Minibinder design against a phage tail terminator-like protein

The binder covers a surface made mostly of β-strands on a phage tail terminator-like protein from Enterobacterales. Exposed hydrophobic side chains lie among polar ones on these strands, with loops along the margins. The 84-residue starting design meets this surface with its first helix, the loop that follows, and its own β-sheet. All structures and binding effects described here are computed, and none comes from an experiment.

Target sequence: MSRPDITTVLEARLGEWAEGRGLQVAYDNIPFDPPGGIYLTSHDMPATPYAIDLSQRSKVFIGVYQVNVVIPAAQGRAAGKAIASQLEDLFANGTEMSGEEFSCYISTEPAQFAGIPSGTTYTIPISMNYRADVAQ

Starting binder sequence: DHHFFRDYLDKIIEAGFPVLLNLNEGDPALIEVEKDDGEVELNVKFKNVSPERRKIYEKEIKEAVKEYEKESGKKIDLEISYED

Modelled complex:
């Protein structure tokens, strides 16, 4: 597999932060039983990598990392908005995450958008672009 | 450059949740998808996007949608809106 383990470093950073605050995280393809309170969902959307020189010695891996703050509809939204703001700080533009033999960094300010009501929940999406340059 | 819609459209359609893209110069776009029996409704909402960049993004979305429809055989009903 030529792509470095970028999803792992992103989700490790989120998971360590969330554990310290008692927040549960739903990861893709992992069974999850939603709690009665606020929880997070983690989504990595990789783009097609491209080479940065003619020799194909270096590749750029980019993508979108989105974390959703999911708030039960019957609860006040202030705590969820605070968590969203803290996530923007956690993944602030220029944040670097190191893996084995690569580094990944956040390449944009996290995007903000109004919360999205859906059935019994209210969801605040937090989205940031990432980049890793890897010699092949 | 501005290949973000082309790179992500198929992932957005299959995501199962509203996807937030962080476009050039921090122009957020929220994309919600509804599927109905071989048809896809794509609702794209931009926030604080200049008139010049609106033209660019609309062209790029429409081009990506055409490519997707050609390759997948599925029809996309595209709705675009703006918020300031």
């Amino acid at each position: 597999m030529s792509r470095p383990d970028i999803t792992t470093v992103l989700e490790a950073r989120l998971g360590e932060w969330a554990e310290g605050r008692g927040l549960q995280v739903a990861y893709d393809n992992i069974p999850f039983d939603p709690p009665g309170g606020i929880y997070l969902t983690s989504h990595d959307m990789p783009a097609t990598p491209y080479a940065i020189d003619l020799s194909q010695r270096s590749k750029v891996f980019i993508g979108v990392y989105q974390v959703n703050v999911v708030i039960p509809a019957a609860q006040g939204r202030a705590a969820g908005k605070a968590i969203a703001s803290q996530l923007e700080d956690l993944f602030a533009n220029g944040t670097e995450m190191s893996g084995e033999e690569f580094s990944c960094y956040i390449s944009t300010e996290p995007a903000q958008f109004a919360g999205i009501p859906s059935g019994t929940t209210y969801t605040i999406p937090i989205s940031m672009n990432y980049r890793a340059d890897v010699a092949q | 450059d501005h290949h973000f819609f082309r790179d992500y459209l198929d992932k957005i359609i299959e995501a199962g949740f509203p996807v937030l893209l962080n476009l050039n110069e921090g122009d957020p776009a929220l994309i919600e998808v509804e599927k109905d029996d071989g048809e896809v409704e794509l609702n794209v909402k931009f926030k604080n996007v200049s008139p010049e960049r609106r033209k660019i993004y609309e062209k790029e979305i429409k081009e990506a949608v055409k490519e997707y429809e050609k390759e997948s055989g599925k029809k996309i009903d595209l709705e675009i809106s703006y918020e300031d």

At the start, the binder's first helix rests near target Pro46, Ala47 and Val64. The binder's backbone from Pro18 to Asn22 hydrogen-bonds to target Gln66, Ser127 and Asn129, while side chains from its sheet gather around target Phe113. Each round mutates the template, meaning the best design so far.

1. D7R is predicted to improve binding. In the binder's first helix, Asp7 rests against target Ala47. Arg7 keeps that contact, reaches target Ile62, hydrogen-bonds through its backbone to Thr48 and forms a salt bridge with Asp53. Binder Lys11 also gains contact with target Met45. A long, positive side chain probably suits this acidic neighbourhood better than a short, negative one. D7R enters the template.

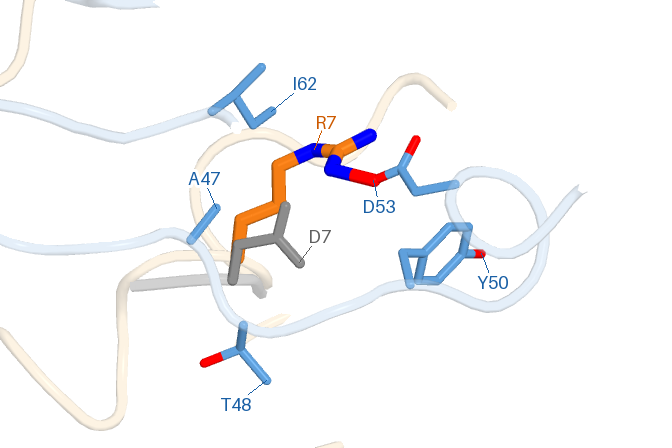
D7R beside target Ala47, Thr48, Tyr50, Asp53 and Ile62, with the old side chain in gray, the new one in orange and target residues in blue. Only one of the repeated predictions is pictured each time, with dashes for its possible hydrogen bonds; a bond that most other predictions lack is treated as absent in the text.

2. With L21T, the design is predicted to bind far more weakly. Leu21, in the binder's first strand, only grazes target Val64 and Ser127, and Thr21 is similarly marginal near Ala111, Ser127 and Asn129. Binder Phe17 gains some packing, but Lys11 leaves target Met45 and Asn22 loses its backbone hydrogen bond to target Asn129. The leucine may help hold the strand in position, since its direct contacts hardly explain so large a loss. Leu21 stays.

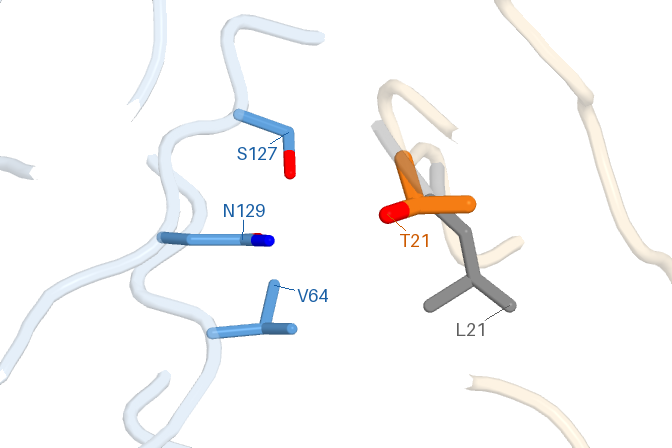
L21T with target Val64, Ser127 and Asn129.

3. The P28M variant is expected to be a stronger binder. Pro28, in the binder's second strand, lies against target Phe113, whereas Met28 reaches Ala111. Binder Phe17 gains contact with target Gln66, although Asn22 gives up a hydrogen bond to the backbone of target Glu109. The longer, flexible methionine plausibly fits this hydrophobic patch better than the compact proline ring. P28M is carried forward.

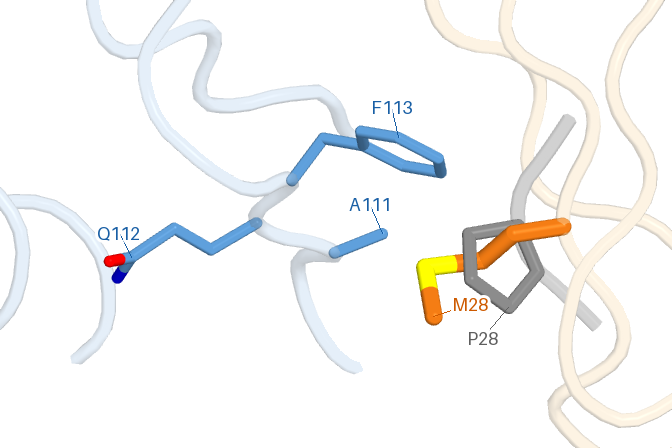
P28M near target Ala111, Gln112 and Phe113.

4. K47R leaves predicted binding about the same. At this position in the binder's third strand, both lysine and arginine lean on target Phe113. Each offers the aromatic ring an aliphatic stem with a positive tip, which may be why the exchange matters little. The template keeps Lys47.

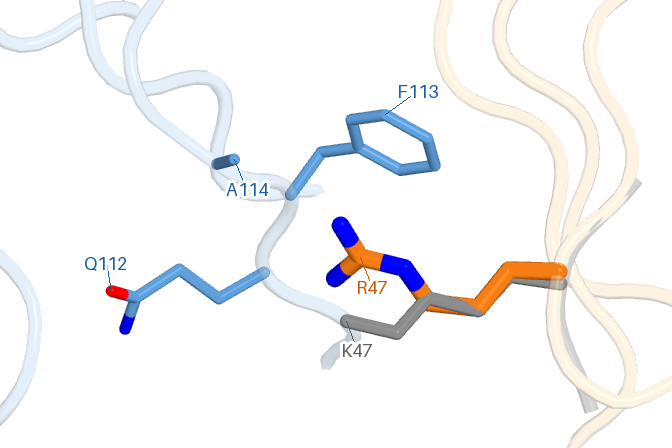
K47R alongside target Gln112, Phe113 and Ala114.

5. Together, Y8N and N22T are predicted to impair binding severely. In the template, Tyr8 of the first helix covers target Ala47, Gly63 and Val64. Binder Asn22, in the first strand, touches target Thr108, hydrogen-bonds to the backbone of Ser127 and uses its own backbone to bond to Asn129. The variant cannot be placed reliably on the target, so its contacts are unknown. Losing the broad aromatic ring is a plausible cause, but either mutation could be responsible. Neither is kept.

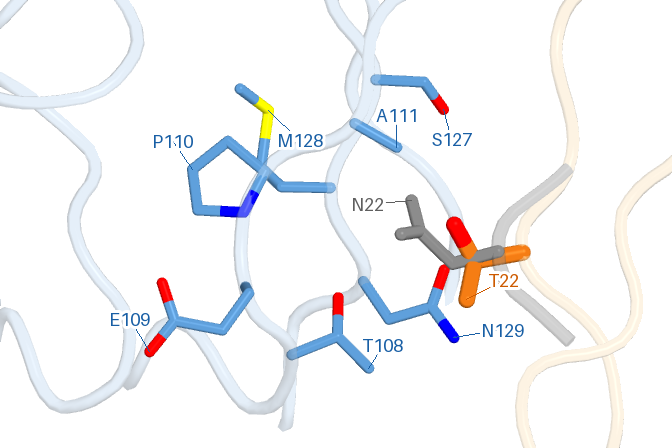
N22T among target Thr108 to Ala111 and Ser127 to Asn129.

6. A design carrying H3Y and N22H is predicted to bind worse. Binder position 3, in the first helix, makes no lasting target contact as either residue. His22 keeps the backbone hydrogen bond to target Asn129, lies against Thr108, Glu109 and Ala111, and bonds to the backbone of Glu109 in place of Ser127. These broader contacts do not explain the decline, and the effects of the two mutations cannot be separated. The template is unchanged.

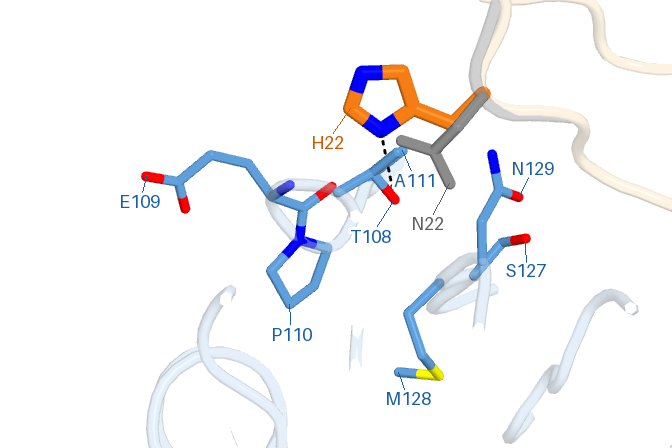
N22H with target Thr108, Glu109, Ala111, Ser127 and Asn129 among its neighbours.

7. L30V is expected to give a much weaker binder. From the binder's second strand, Leu30 spans target Phe113 and Ile116, but the shorter valine reaches only Phe113. Other contacts disappear too: binder Lys45 with target Phe113, Lys11 with target Pro46, and Asn22 with target Thr108. Hydrophobic character alone seems insufficient here, and leucine's reach may help seat the whole sheet. Leu30 is retained.

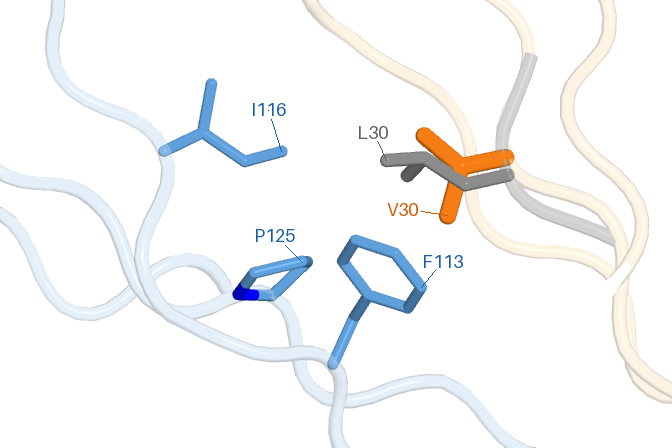
L30V facing target Phe113, Ile116 and Pro125.

8. The L20F variant is predicted to bind far worse. Leu20, in the binder's first strand, nestles among target Ala111, Gln112, Phe113, Pro125 and Ser127, with backbone hydrogen bonds to Gln66 and Ser127. Phe20 preserves all of these. However, binder Asn22 loses both its contact with target Thr108 and its backbone bond to Asn129, and binder Lys11 parts from target Met45. The larger ring may fit only by displacing other parts of the interface. The mutation is dropped.

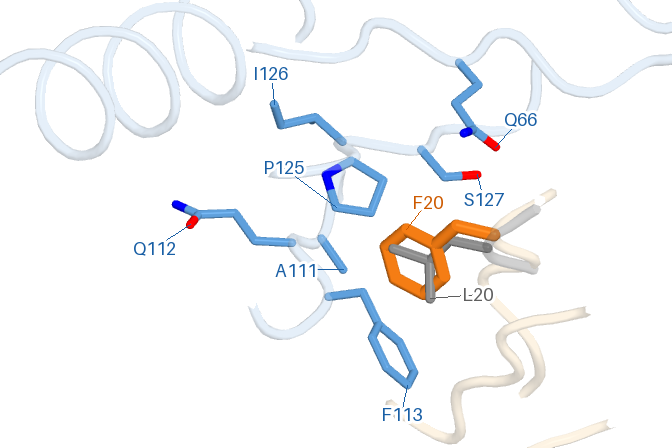
L20F surrounded by target Gln66, Ala111 to Phe113 and Pro125 to Ser127.

9. With F4Y and N22P, the design is predicted to bind more tightly. Phe4, in the binder's first helix, has no persistent target contact, while Tyr4, with its added hydroxyl, hydrogen-bonds to target Asn129. Pro22 gives up the asparagine's contact with target Thr108 and its bond to Ser127, but keeps the backbone bond to Asn129 and settles against Val64, Ala111, Ser127, Met128 and Asn129. Binder Met28 also gains target Phe113. The benefit could come from the new hydrogen bond, the snug proline ring or both. Both mutations join the template.

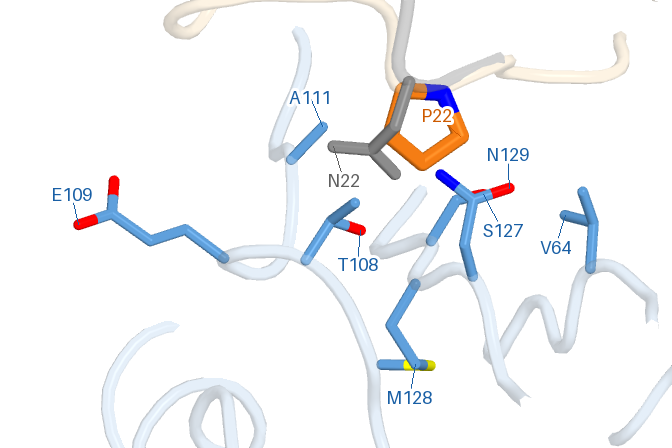
N22P beside target Val64, Thr108, Glu109, Ala111 and Ser127 to Asn129.

10. Combining M28Q with E32Y is predicted to impair binding. Binder Met28 touches target Ala111 and Phe113, whereas Gln28 keeps Ala111, loses Phe113 and hydrogen-bonds to the backbone of Gln112. Further along the same strand, Glu32 skims target Ile116, and Tyr32 finds no stable partner. Binder Arg7 loses a contact it has in the template with target Tyr50, and Pro22 loses target Val64 and its bond to Asn129. The new polar contact may not repay the lost packing, though neither mutation is tested alone. Both are discarded.

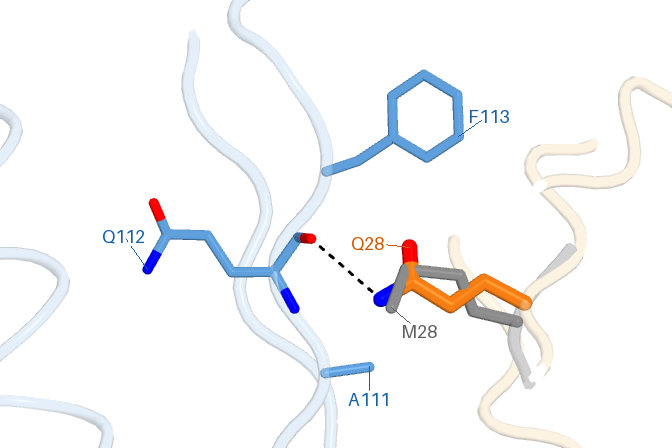
M28Q next to target Ala111, Gln112 and Phe113.

11. The L30H variant is predicted to bind much more weakly. Binder Leu30 bridges target Phe113 and Ile116, and with histidine there the modelling finds no dependable arrangement of the complex. A flat, polar ring is probably a poor match for these hydrophobic side chains. Taken with L30V, this suggests that the position needs both length and nonpolar character. The template keeps Leu30.

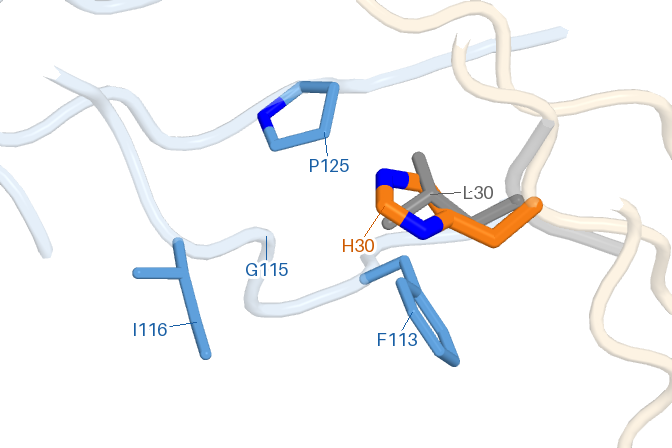
L30H with target Phe113, Gly115, Ile116 and Pro125.

12. F17L and P22T together are expected to make a far weaker binder. Phe17, in the loop after the binder's first helix, lies against target His43 and Gln66, while binder Pro22 fills the space by target Val64, Ala111 and Ser127 to Asn129. The variant's position is too uncertain for contacts to be assigned. Thr22 also features in the large loss of round 5, but it has a partner mutation each time, so its share is unresolved. Neither change is adopted.

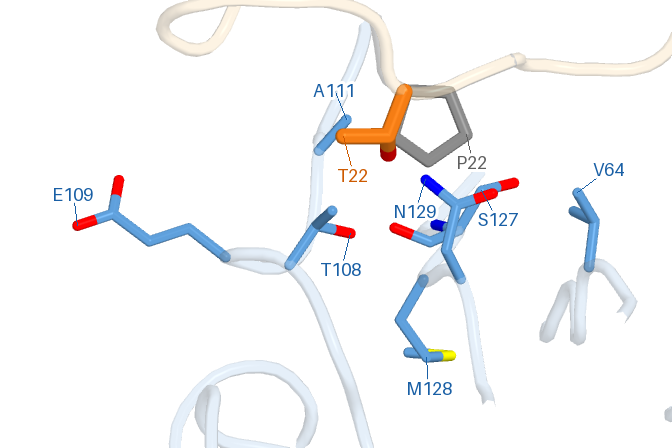
P22T, with the variant laid onto the earlier design's pose, near target Val64, Ala111 and Ser127 to Asn129.

13. With L21Y, the design is predicted to bind worse. Tyr21 makes fuller contact with target Val64 than the glancing Leu21 does, but binder Pro22 loses target Ala111 and Arg7 loses target Tyr50. As with threonine in round 2, replacing this leucine disturbs its neighbour at position 22, which suggests a role in supporting the strand. Leu21 remains.

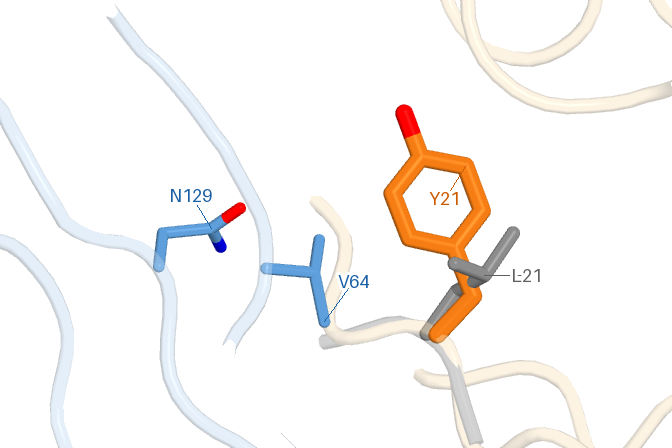
L21Y beside target Val64 and Asn129.

14. The pair L20Q and K45Q is predicted to impair binding greatly. In the template, Leu20 occupies the largely nonpolar site around target Ala111, Phe113 and Pro125, and Lys45 flanks the same Phe113 from the binder's third strand. No trustworthy model of the variant complex emerges. Burying a polar amide in place of leucine is a likely cost, although a contribution from K45Q cannot be excluded. Both are left out.

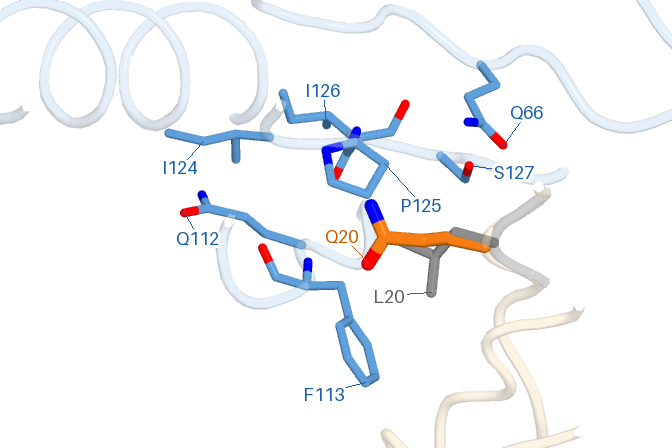
L20Q, with the variant laid onto the earlier design's pose, among target Gln66, Gln112, Phe113 and Ile124 to Ser127.

15. E83K makes essentially no difference to predicted binding. In the binder's fourth strand, glutamate and lysine alike only brush target Phe113. Elsewhere, binder Arg6 gains target Tyr50, and Arg7 recovers its salt bridge with target Asp53 and its contact with Ile62, without a clear overall benefit. Charge at this peripheral position appears unimportant. The template keeps Glu83.

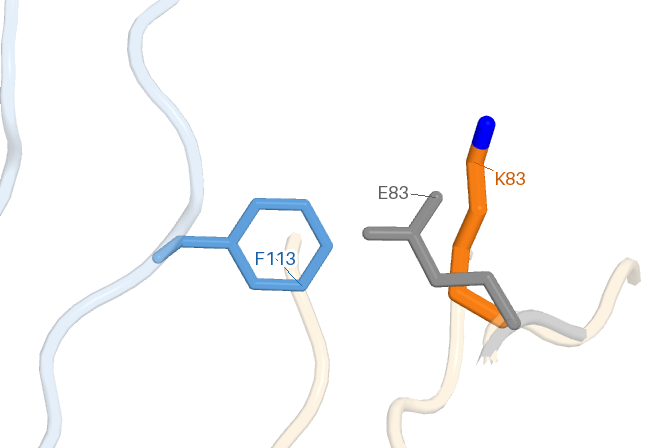
E83K with target Phe113.

16. The E60D variant is predicted to bind about as well as the template. Position 60 lies in the binder's second helix, where neither acidic residue holds a contact with the target. The Arg6 and Arg7 contacts gained in round 15 appear again, and binder Tyr4 loses its hydrogen bond to target Asn129. These distant shifts may reflect variation between models more than the shorter side chain. Glu60 stays.

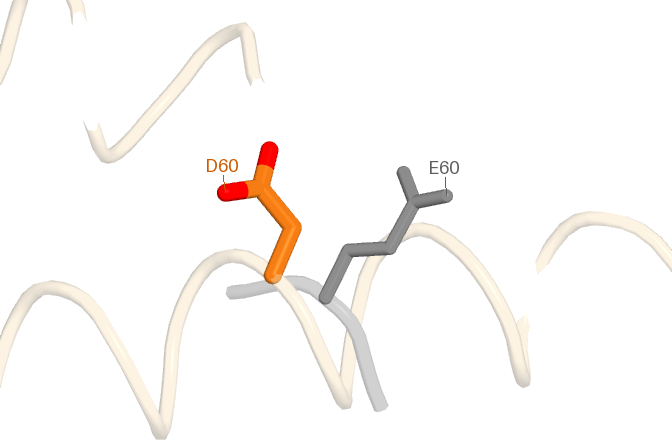
E60D, with no target residue close enough to be drawn.

The best design overall is the template established in round 9, carrying F4Y, D7R, N22P and P28M. It is predicted to bind far more tightly than the starting design, and its interface is modelled with confidence.

Final binder sequence: DHHYFRRYLDKIIEAGFPVLLPLNEGDMALIEVEKDDGEVELNVKFKNVSPERRKIYEKEIKEAVKEYEKESGKKIDLEISYED

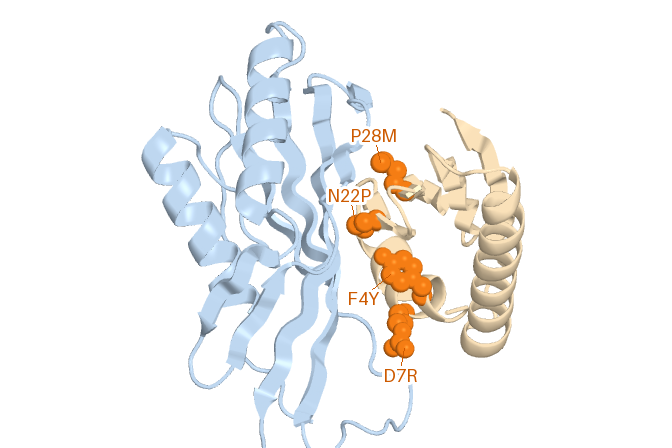
The whole final complex, with the target in pale blue, the binder in pale orange and the side chains that differ from the start as orange spheres.

Against this target, the predictions favor a binder whose backbone hydrogen-bonds to target Gln66, Ser127 and Asn129, with closely fitted nonpolar side chains over Ala111, Phe113, Ile116 and Pro125. Leucine is preferred at binder positions 20 and 30, and methionine at 28. Binder Leu21 matters despite little direct contact, while position 47 accepts lysine or arginine beside target Phe113. In the first helix, arginine is favored over aspartate at position 7, and Tyr4 is favored jointly with Pro22 in the first strand. The binder's aromatic Tyr8 and Phe17 look worth keeping, although that evidence comes only from paired mutations.

The predictions disfavor a bulky ring at binder position 20, a shorter or polar residue at 30, and threonine or tyrosine at 21. Less certainly, because other mutations accompany them, they also argue against glutamine at 20 or 28 and threonine or histidine at 22.